# Designing an antibody against a Ras-associating domain

The target is the Ras-associating domain of a Rap guanine nucleotide exchange factor from Caenorhabditis elegans: PEHVLKIYRNDQTFKYLPVYKETSAQNVVQLALQEFNMTAEGSPEWSLCECTVTIDGVIKQRRLPPQMENLAERIALNSRYYLKNNSR

The starting antibody Fv, numbered sequentially along each chain: VH: EVQLVQSGAEVKKPGESLKISCKGSGYSFTYDGDGWVRQMPGKGLEWMGIIYPLDSDIRYSPSFQGQVTISADKSISTAYLQWSSLKASDTAMYYCARIDVGDTGHGSFDYWGQGTLVTVSS VL: QSVLTQPPSVSGAPGQRVTISCTGSSSNIGSDTYVHWYQQLPGTAPKLLIYGNNQRPSGVPDRFSGSKSGTSASLAITGLQSEDEADYYCQSFDIILDAGVFGGGTKLTVL

In silico complex, binder last:
């Protein structure tokens, strides 16, 4: 794999995930659940979010389309990818 | 086994520079984190900052932002804490500690170095 | 002035139970955050005692336990022993500061 993604949880822990340029957001969710030992959770209940934490603590977030690829190069400046539960 | 070995004690004068080191072994230094903790004589622990060497992700406590530089050299599994101009108030014990990025720890400092005593006397 | 508030000292007799509190805010002790505890024996480096609110590393006796409720966490020590005399620190990550924070520390005295 030519890219490494950094995937966070809400507690600000994260995992490094080796991925290919073609790896989709949905596949990243599956890989992240494995790395976090959360495989019993099932990937349809989870999504990948691009989130920015501003200096005053406001979180701006956007769920990624499940088919989106090339995530390592597409990440916006000052943003992080988070593994989020869809039902919160 | 997991070990963090810090550089030896330092006696310095105000205004001098200093770079102390923390060498990790027994784990994947590049893929885990290294943090620095200050303890002034007779005082408690202060979280200074951390580095994740793989992507050079560095986070400083606001109290230490701009006061020290944290860095790492992945090729020798070593993290550094550096001052450009020491003050007498920098006299303290400095610990390094590992942050396990894996499935244990939840961002805790699970293994600690022995400490580096820095004395800055004027 | 520590971000997390701990009592400066607690004491107990051998065999008794003591608790040490750690009070923060939603940005550092909230529903999605984790509190860790460290023991520092005199003249030594700190040692991880409890991680992830309530998990014990290998080698830590089960008379040490942790809990979290609301914006507070607590370390409990049962069956108090003279070797428990140490300083205890809580620690979490503050999502506003994007940095870790320690409590001010609690000196435990065994009477």
């Amino acid at each position: 794999p030519e890219h490494v993604l950094k995937i966070y949880r809400n507690d600000q822990t994260f995992k490094y995930l080796p991925v290919y340029k073609e790896t989709s957001a949905q596949n990243v969710v599956q890989l992240a659940l494995q790395e976090f030992n959360m495989t019993a959770e099932g990937s349809p209940e989870w999504s990948l979010c691009e989130c920015t934490v501003t200096i005053d603590g406001v979180i701006k977030q956007r769920r990624l389309p499940p088919q989106m690829e090339n995530l390592a190069e597409r990440i916006a400046l000052n943003s992080r990818y988070y593994l989020k539960n869809n039902s919160r | 086994e997991v070990q963090l070995v810090q550089s030896g004690a330092e006696v310095k004068k105000p205004g001098e520079s200093l770079k102390i080191s923390c060498k990790g072994s027994g784990y994947s230094f590049t893929y885990d984190g290294d943090g620095w903790v200050r303890q002034m004589p007779g005082k408690g622990l202060e979280w200074m900052g951390i580095i994740y060497p793989l992507d050079s992700d560095i986070r400083y406590s606001p109290s230490f932002q701009g006061q020290v530089t944290i860095s790492a050299d992945k090729s020798i599994s070593t993290a550094y804490l550096q001052w450009s101009s020491l003050k007498a108030s920098d006299t303290a014990m400095y610990y390094c500690a590992r942050i396990d990025v894996g499935d244990t720890g939840h961002g805790s400092f699970d293994y600690w170095g022995q400490g580096t005593l820095v004395t800055v006397s004027s | 002035q520590s971000v997390l508030t701990q009592p400066p000292s607690v004491s107990g007799a051998p065999g008794q139970r003591v608790t040490i509190s750690c009070t923060g805010s939603s940005s550092n002790i909230g529903s999605d955050t984790y509190v860790h505890w460290y023991q520092q024996l005199p003249g030594t480096a700190p040692k991880l005692l409890i991680y992830g609110n309530n998990q014990r590393p290998s080698g830590v006796p089960d008379r040490f336990s942790g809990s979290k409720s609301g914006t507070s966490a607590s370390l409990a020590i049962t069956g108090l022993q003279s070797e428990d005399e140490a300083d205890y620190y809580c620690q979490s990550f503050d999502i506003i500061l994007d940095a870790g924070v320690f409590g001010g520390g609690t000196k435990l005295t065994v009477l």

Nothing here has been made or measured; all structures and binding effects are predictions.

## Round 1: heavy L54->V

What happens when a CDR-H2 leucine shrinks to valine? Predicted binding is reduced. Heavy L54 rests against target V4 and Y16, and the shorter, beta-branched valine may fit less well, though no reliable pose emerges to show it. Leucine stays.

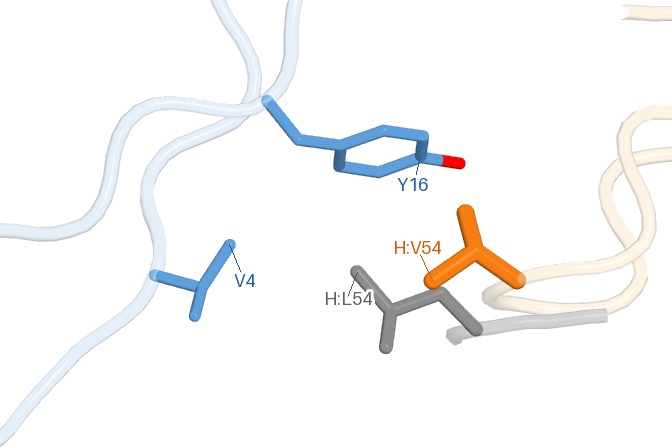
Heavy L54->V beside target V4 and Y16, with the old side chain gray, the new one orange and the target's residues blue. Dashes in these pictures mark polar contacts in a single prediction; a bond that most other predictions lack is treated as absent in the text.

## Round 2: heavy G107->R

Does arginine in place of a CDR-H3 glycine matter? It leaves predicted binding essentially unchanged. Glycine grazes target T13, whereas arginine lies against Q12 and T13 and hydrogen-bonds to the backbone of D11 and Q12. Packing lost elsewhere, at target V4 and Y16, may offset this. The starting design stands.

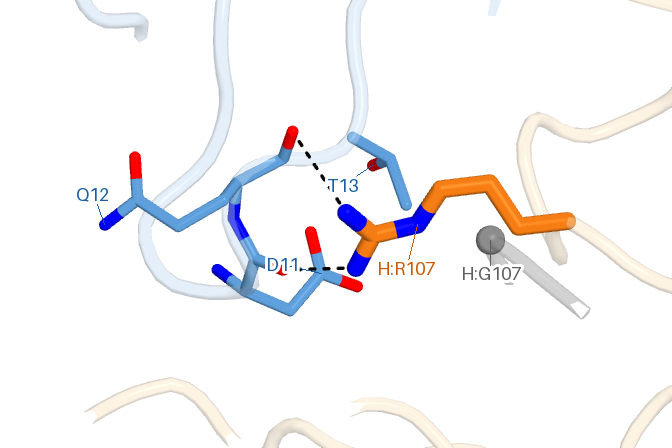
Heavy G107->R with target D11, Q12 and T13.

## Round 3: heavy L54->I

How does isoleucine compare with the CDR-H2 leucine? Predicted binding is reduced, and the complex cannot be modelled reliably. Isoleucine keeps leucine's size but branches near the backbone, like valine, suggesting that shape matters beside target V4 and Y16 in this design. Leucine is retained.

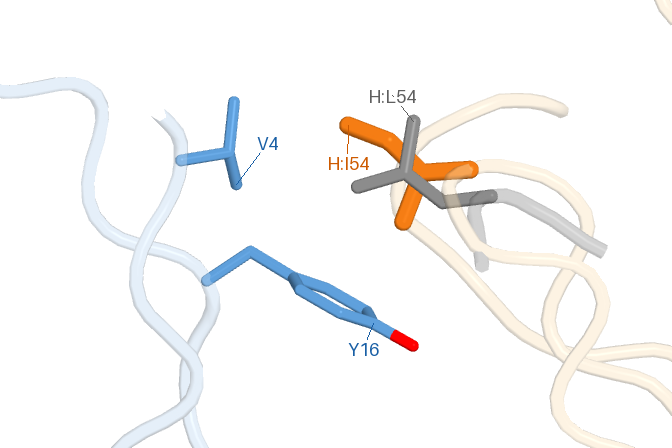
Heavy L54->I with target V4 and Y16.

## Round 4: light I95->L

What about the opposite swap in CDR-L3? Predicted binding is about the same. Leucine keeps isoleucine's contact with target Q12 and adds D11, while heavy D103 lets go of target N37. The substitution is set aside.

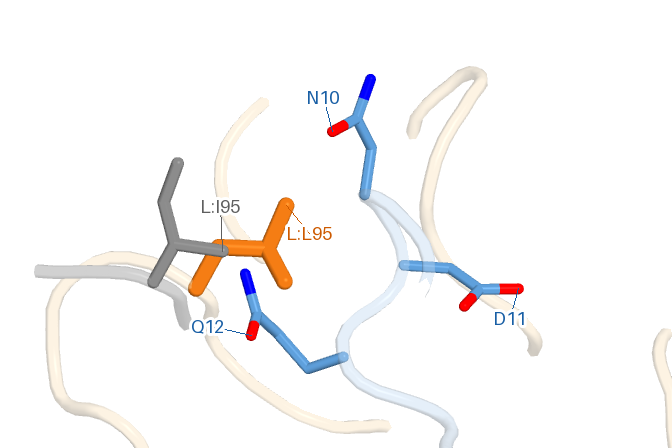
Light I95->L with target N10, D11 and Q12.

## Round 5: heavy L54->V / heavy G107->R / light Y34->H

What if two earlier substitutions join a histidine in CDR-L1? Predicted binding is greatly improved, making this the best design so far.

Light H34 sits against target D11 as tyrosine did, but adds a hydrogen bond, a natural pairing with a carboxylate. Heavy R107 reaches target F14 and bonds to the Q12 backbone, neither of which glycine did. Heavy V54 preserves the packing against target V4 and Y16. The pose also shifts: heavy Y31 moves from target Y16 to P18, and heavy D55 loses its salt bridge to target K6.

Since valine alone hurts and arginine alone is neutral, the gain may come from histidine or from the combination. All three are carried forward.

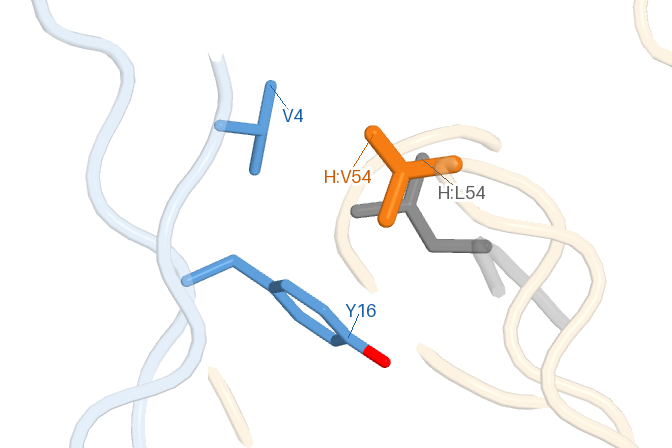
Heavy L54->V with target V4 and Y16.

## Round 6: heavy G105->L

How does CDR-H3 respond when this glycine becomes leucine? Its design's predicted binding is reduced. Glycine makes a backbone-to-backbone hydrogen bond with target F14, while leucine finds no lasting contact. The loop may need glycine's small size or flexibility, and glycine stays.

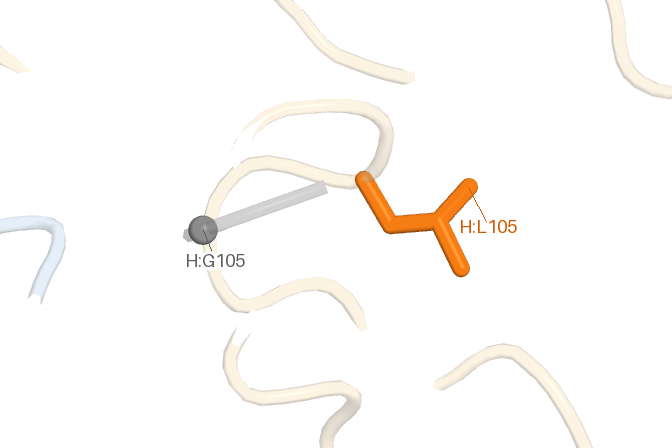
Heavy G105->L, with the old binder laid onto the new pose.

## Round 7: heavy H106->S

And if the neighbouring histidine becomes serine? Predicted binding is improved, and serine is kept. Histidine leans on target T13, which serine only brushes. The bond from heavy G105 to target F14 disappears, but heavy V101 gains a backbone hydrogen bond to target K15 and contact with Y16, and heavy D55 regains target K6. A smaller residue may let the loop settle better along the target strand.

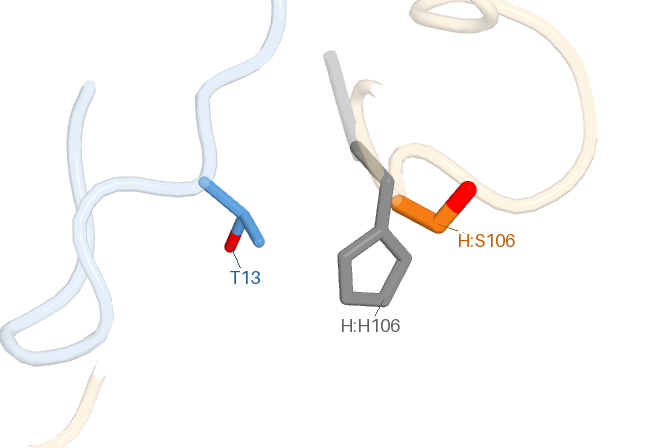
Heavy H106->S with target T13.

## Round 8: light F93->L

What comes of trading a CDR-L3 aromatic ring for leucine? Predicted binding is slightly improved, so leucine joins the best design so far. Both side chains lie against target Q12, and the contacts do not explain the gain.

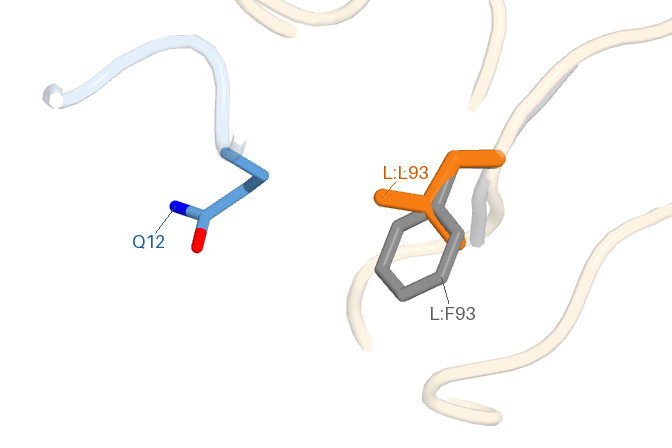
Light F93->L with target Q12.

## Round 9: heavy R107->N

Suppose the CDR-H3 arginine becomes a shorter, neutral asparagine: what follows? Predicted binding is roughly unchanged. Asparagine meets target T13, giving up arginine's contact with F14 and its bond to the Q12 backbone. Positive charge therefore seems dispensable here, although arginine is retained.

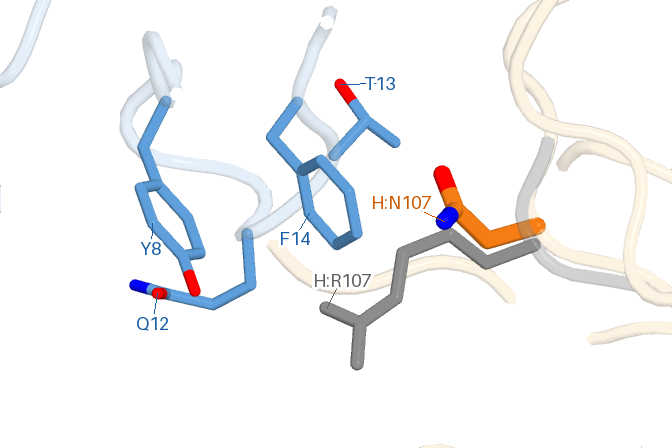
Heavy R107->N with target Y8, Q12, T13 and F14.

## Round 10: heavy Y31->M / heavy Y52->F / heavy T104->D

What does a substitution in each heavy CDR do? Together they greatly reduce predicted binding, and none is kept. Heavy M31 holds target Y16 but loses V4, while heavy F52 retains tyrosine's contacts with target F14 and Y16. Heavy D104 skims target R9 and T13 as well as K15, and heavy R107 loses its bond to target Q12. The missing ring, missing hydroxyls or new charge could each be responsible.

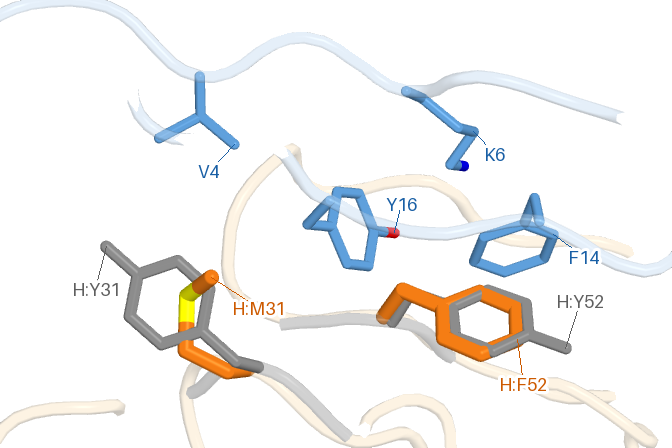
Heavy Y52->F / heavy Y31->M with target V4, K6, F14 and Y16.

## Round 11: light T33->F

How does phenylalanine fare in place of a CDR-L1 threonine? Predicted binding is sharply reduced. Either residue touches target Q12, but now light D32 loses target D11, light L93 loses target Q12, and light D98 loses its salt bridge to target R80. The bulky ring probably displaces the light chain, so threonine remains.

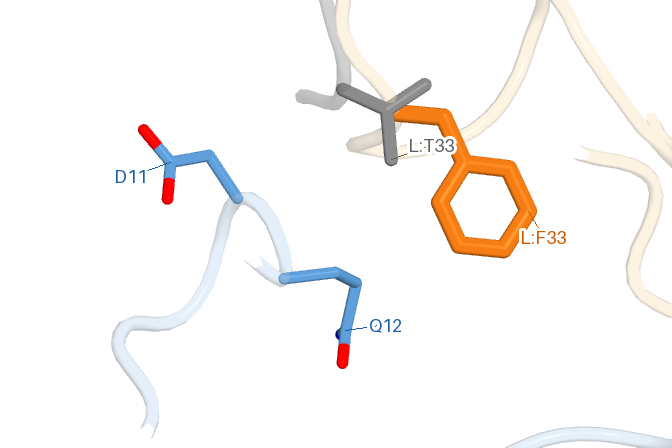
Light T33->F with target D11 and Q12.

## Round 12: light H34->R

What does a full positive charge do at the next CDR-L1 position? It slightly reduces predicted binding. Arginine replaces histidine's hydrogen bond to target D11 with a salt bridge, but light D32 loses its contact with that same residue. Accommodating the longer side chain may cost more than the charge pair returns. Histidine stays.

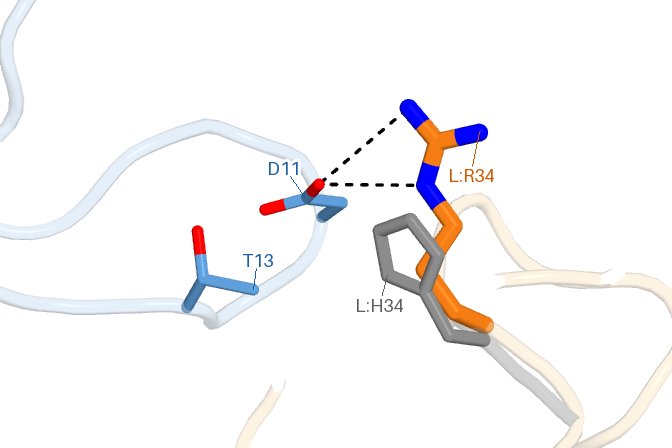
Light H34->R with target D11 and T13.

## Round 13: heavy D57->E / heavy R107->L / light H34->Y

What if a longer CDR-H2 acid and a CDR-H3 leucine accompany the original CDR-L1 tyrosine? Predicted binding is greatly reduced, with no dependable pose. Each substitution alters a polar partner: heavy D57 pairs with target K6, heavy R107 with the target Q12 backbone, and light H34 with target D11. Their effects cannot be separated, and all are discarded.

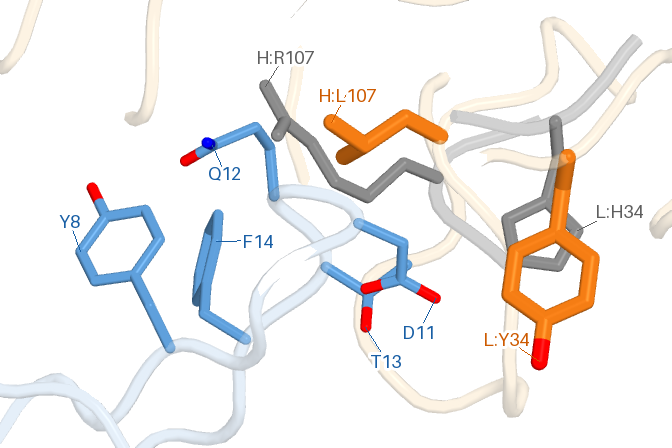
Heavy R107->L / light H34->Y with target Y8, D11, Q12, T13 and F14.

## Round 14: light D32->Y

Does exchanging a CDR-L1 aspartate for tyrosine make a difference? Yes, predicted binding is reduced. Both residues sit against target D11, so the contacts offer no explanation. Aspartate is kept.

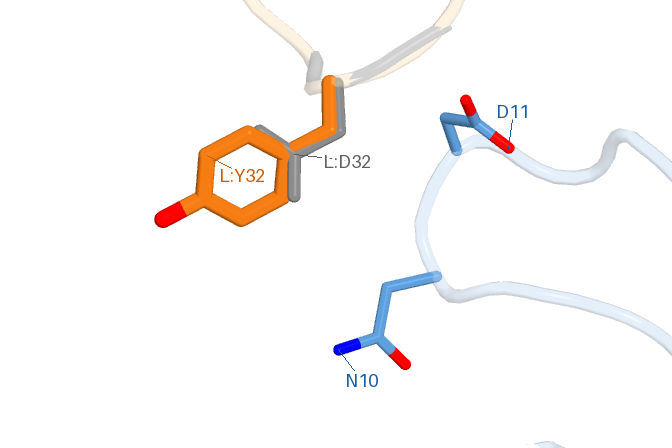
Light D32->Y with target N10 and D11.

## Round 15: heavy D103->E

What about lengthening a CDR-H3 acid by one carbon? Predicted binding is effectively unchanged. Either acid only grazes target K15, which suggests little constraint on length here. Aspartate remains.

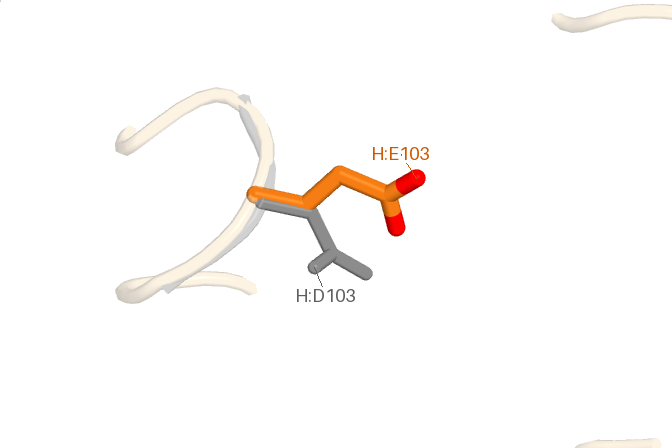
A close-up of heavy D103->E.

## Round 16: heavy I99->E

What happens when a hydrophobic CDR-H3 residue turns acidic? Predicted binding is slightly improved, and glutamate is carried forward. Isoleucine has no persistent target contact, and glutamate just reaches target F14. Heavy R107 gains target T13, while heavy D55 loses target K6 and heavy V101 loses target Y16. The benefit may be indirect, through loop shape.

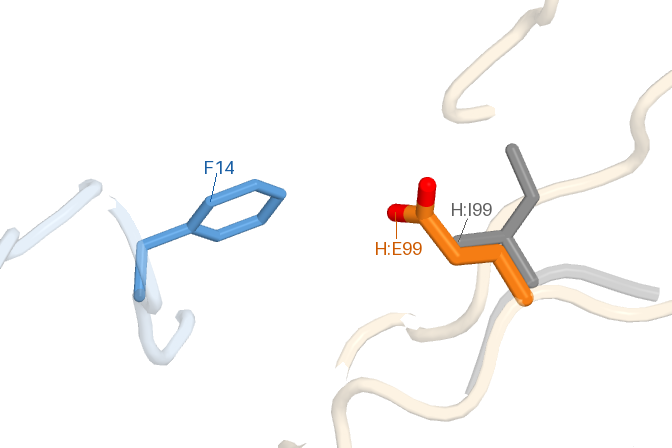
Heavy I99->E with target F14.

## Round 17: light D32->H

How does histidine compare with the CDR-L1 aspartate? Predicted binding is much the same, and aspartate stays. Both contact target D11. Negative charge thus appears unnecessary here, and tyrosine's earlier penalty may reflect its greater size.

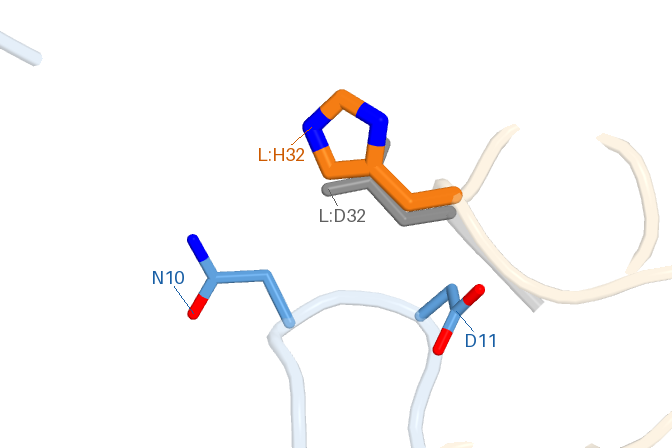
Light D32->H with target N10 and D11.

## Round 18: heavy R59->K

Does it matter which basic residue occupies this CDR-H2 position? With lysine, predicted binding is practically unchanged. Both place a positive charge near target R80, so any repulsion presumably persists. Arginine is retained.

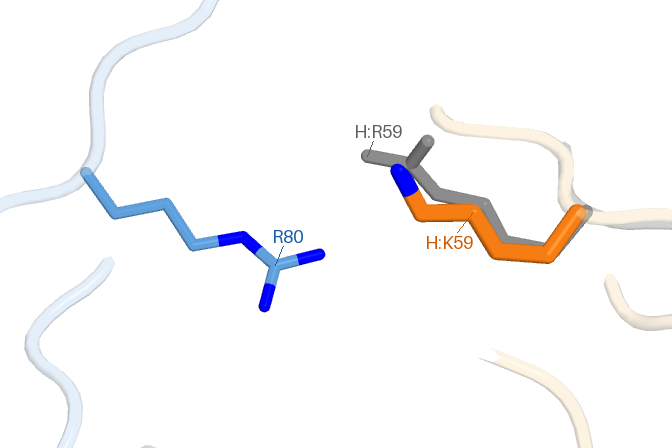
Heavy R59->K with target R80.

## Round 19: heavy E99->V / heavy V101->L / light D32->R

What results from two hydrophobic replacements in CDR-H3 and an arginine in CDR-L1? Predicted binding is greatly reduced, and no trustworthy pose is found. Beforehand, heavy V101 rests on target F14 and makes a backbone hydrogen bond to K15, heavy E99 brushes target F14, and light D32 meets target D11. Disturbing any of these could contribute, and none of the substitutions is kept.

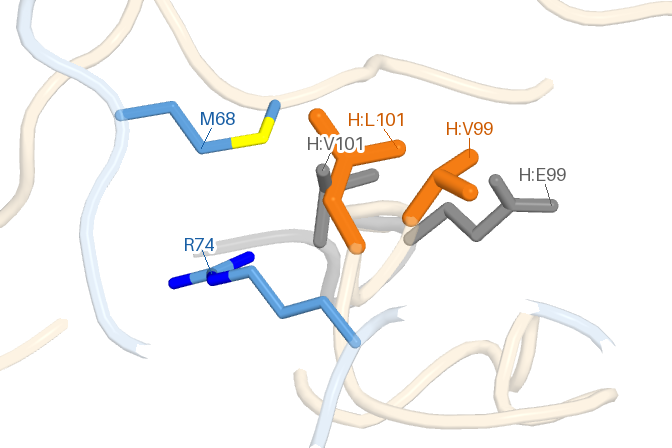
Heavy V101->L / heavy E99->V with target M68 and R74, the old binder laid onto the new pose.

## What this target wants from a binder

The best design overall comes from round 16, with predicted binding greatly improved over the start and a confidently modelled interface. It carries heavy L54->V / I99->E / H106->S / G107->R and light Y34->H / F93->L.

Its sequence: VH: EVQLVQSGAEVKKPGESLKISCKGSGYSFTYDGDGWVRQMPGKGLEWMGIIYPVDSDIRYSPSFQGQVTISADKSISTAYLQWSSLKASDTAMYYCAREDVGDTGSRSFDYWGQGTLVTVSS VL: QSVLTQPPSVSGAPGQRVTISCTGSSSNIGSDTHVHWYQQLPGTAPKLLIYGNNQRPSGVPDRFSGSKSGTSASLAITGLQSEDEADYYCQSLDIILDAGVFGGGTKLTVL

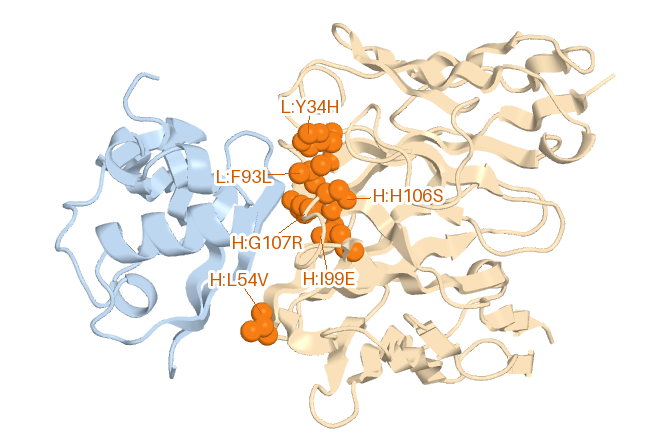
The final complex, with the target pale blue, the binder pale orange and side chains that differ from the start as orange spheres.

The predictions favor aromatic and compact hydrophobic side chains over target V4, F14, Y16 and P18, supplied by heavy Y31, Y52, V54 and V101. Valine at heavy 54 is supported only alongside its round 5 partners. In CDR-H3, they favor backbone hydrogen bonds from heavy V101 and G102 to target K15, small residues at heavy 105 and 106, a polar residue at heavy 107 and, mildly, glutamate at heavy 99.

Around target D11 and Q12, the modelled preference is for a hydrogen-bonding histidine at light 34, a small threonine at light 33 and, slightly, leucine at light 93. Acids at heavy 57 and light 98 complement target K6 and R80.

The predictions argue against large aromatics at light 32 and 33 and bulk at heavy 105. They also warn against judging a substitution by its own contacts: a new salt bridge at light 34 slightly reduces predicted binding, while a looser contact at heavy 106 accompanies an improvement.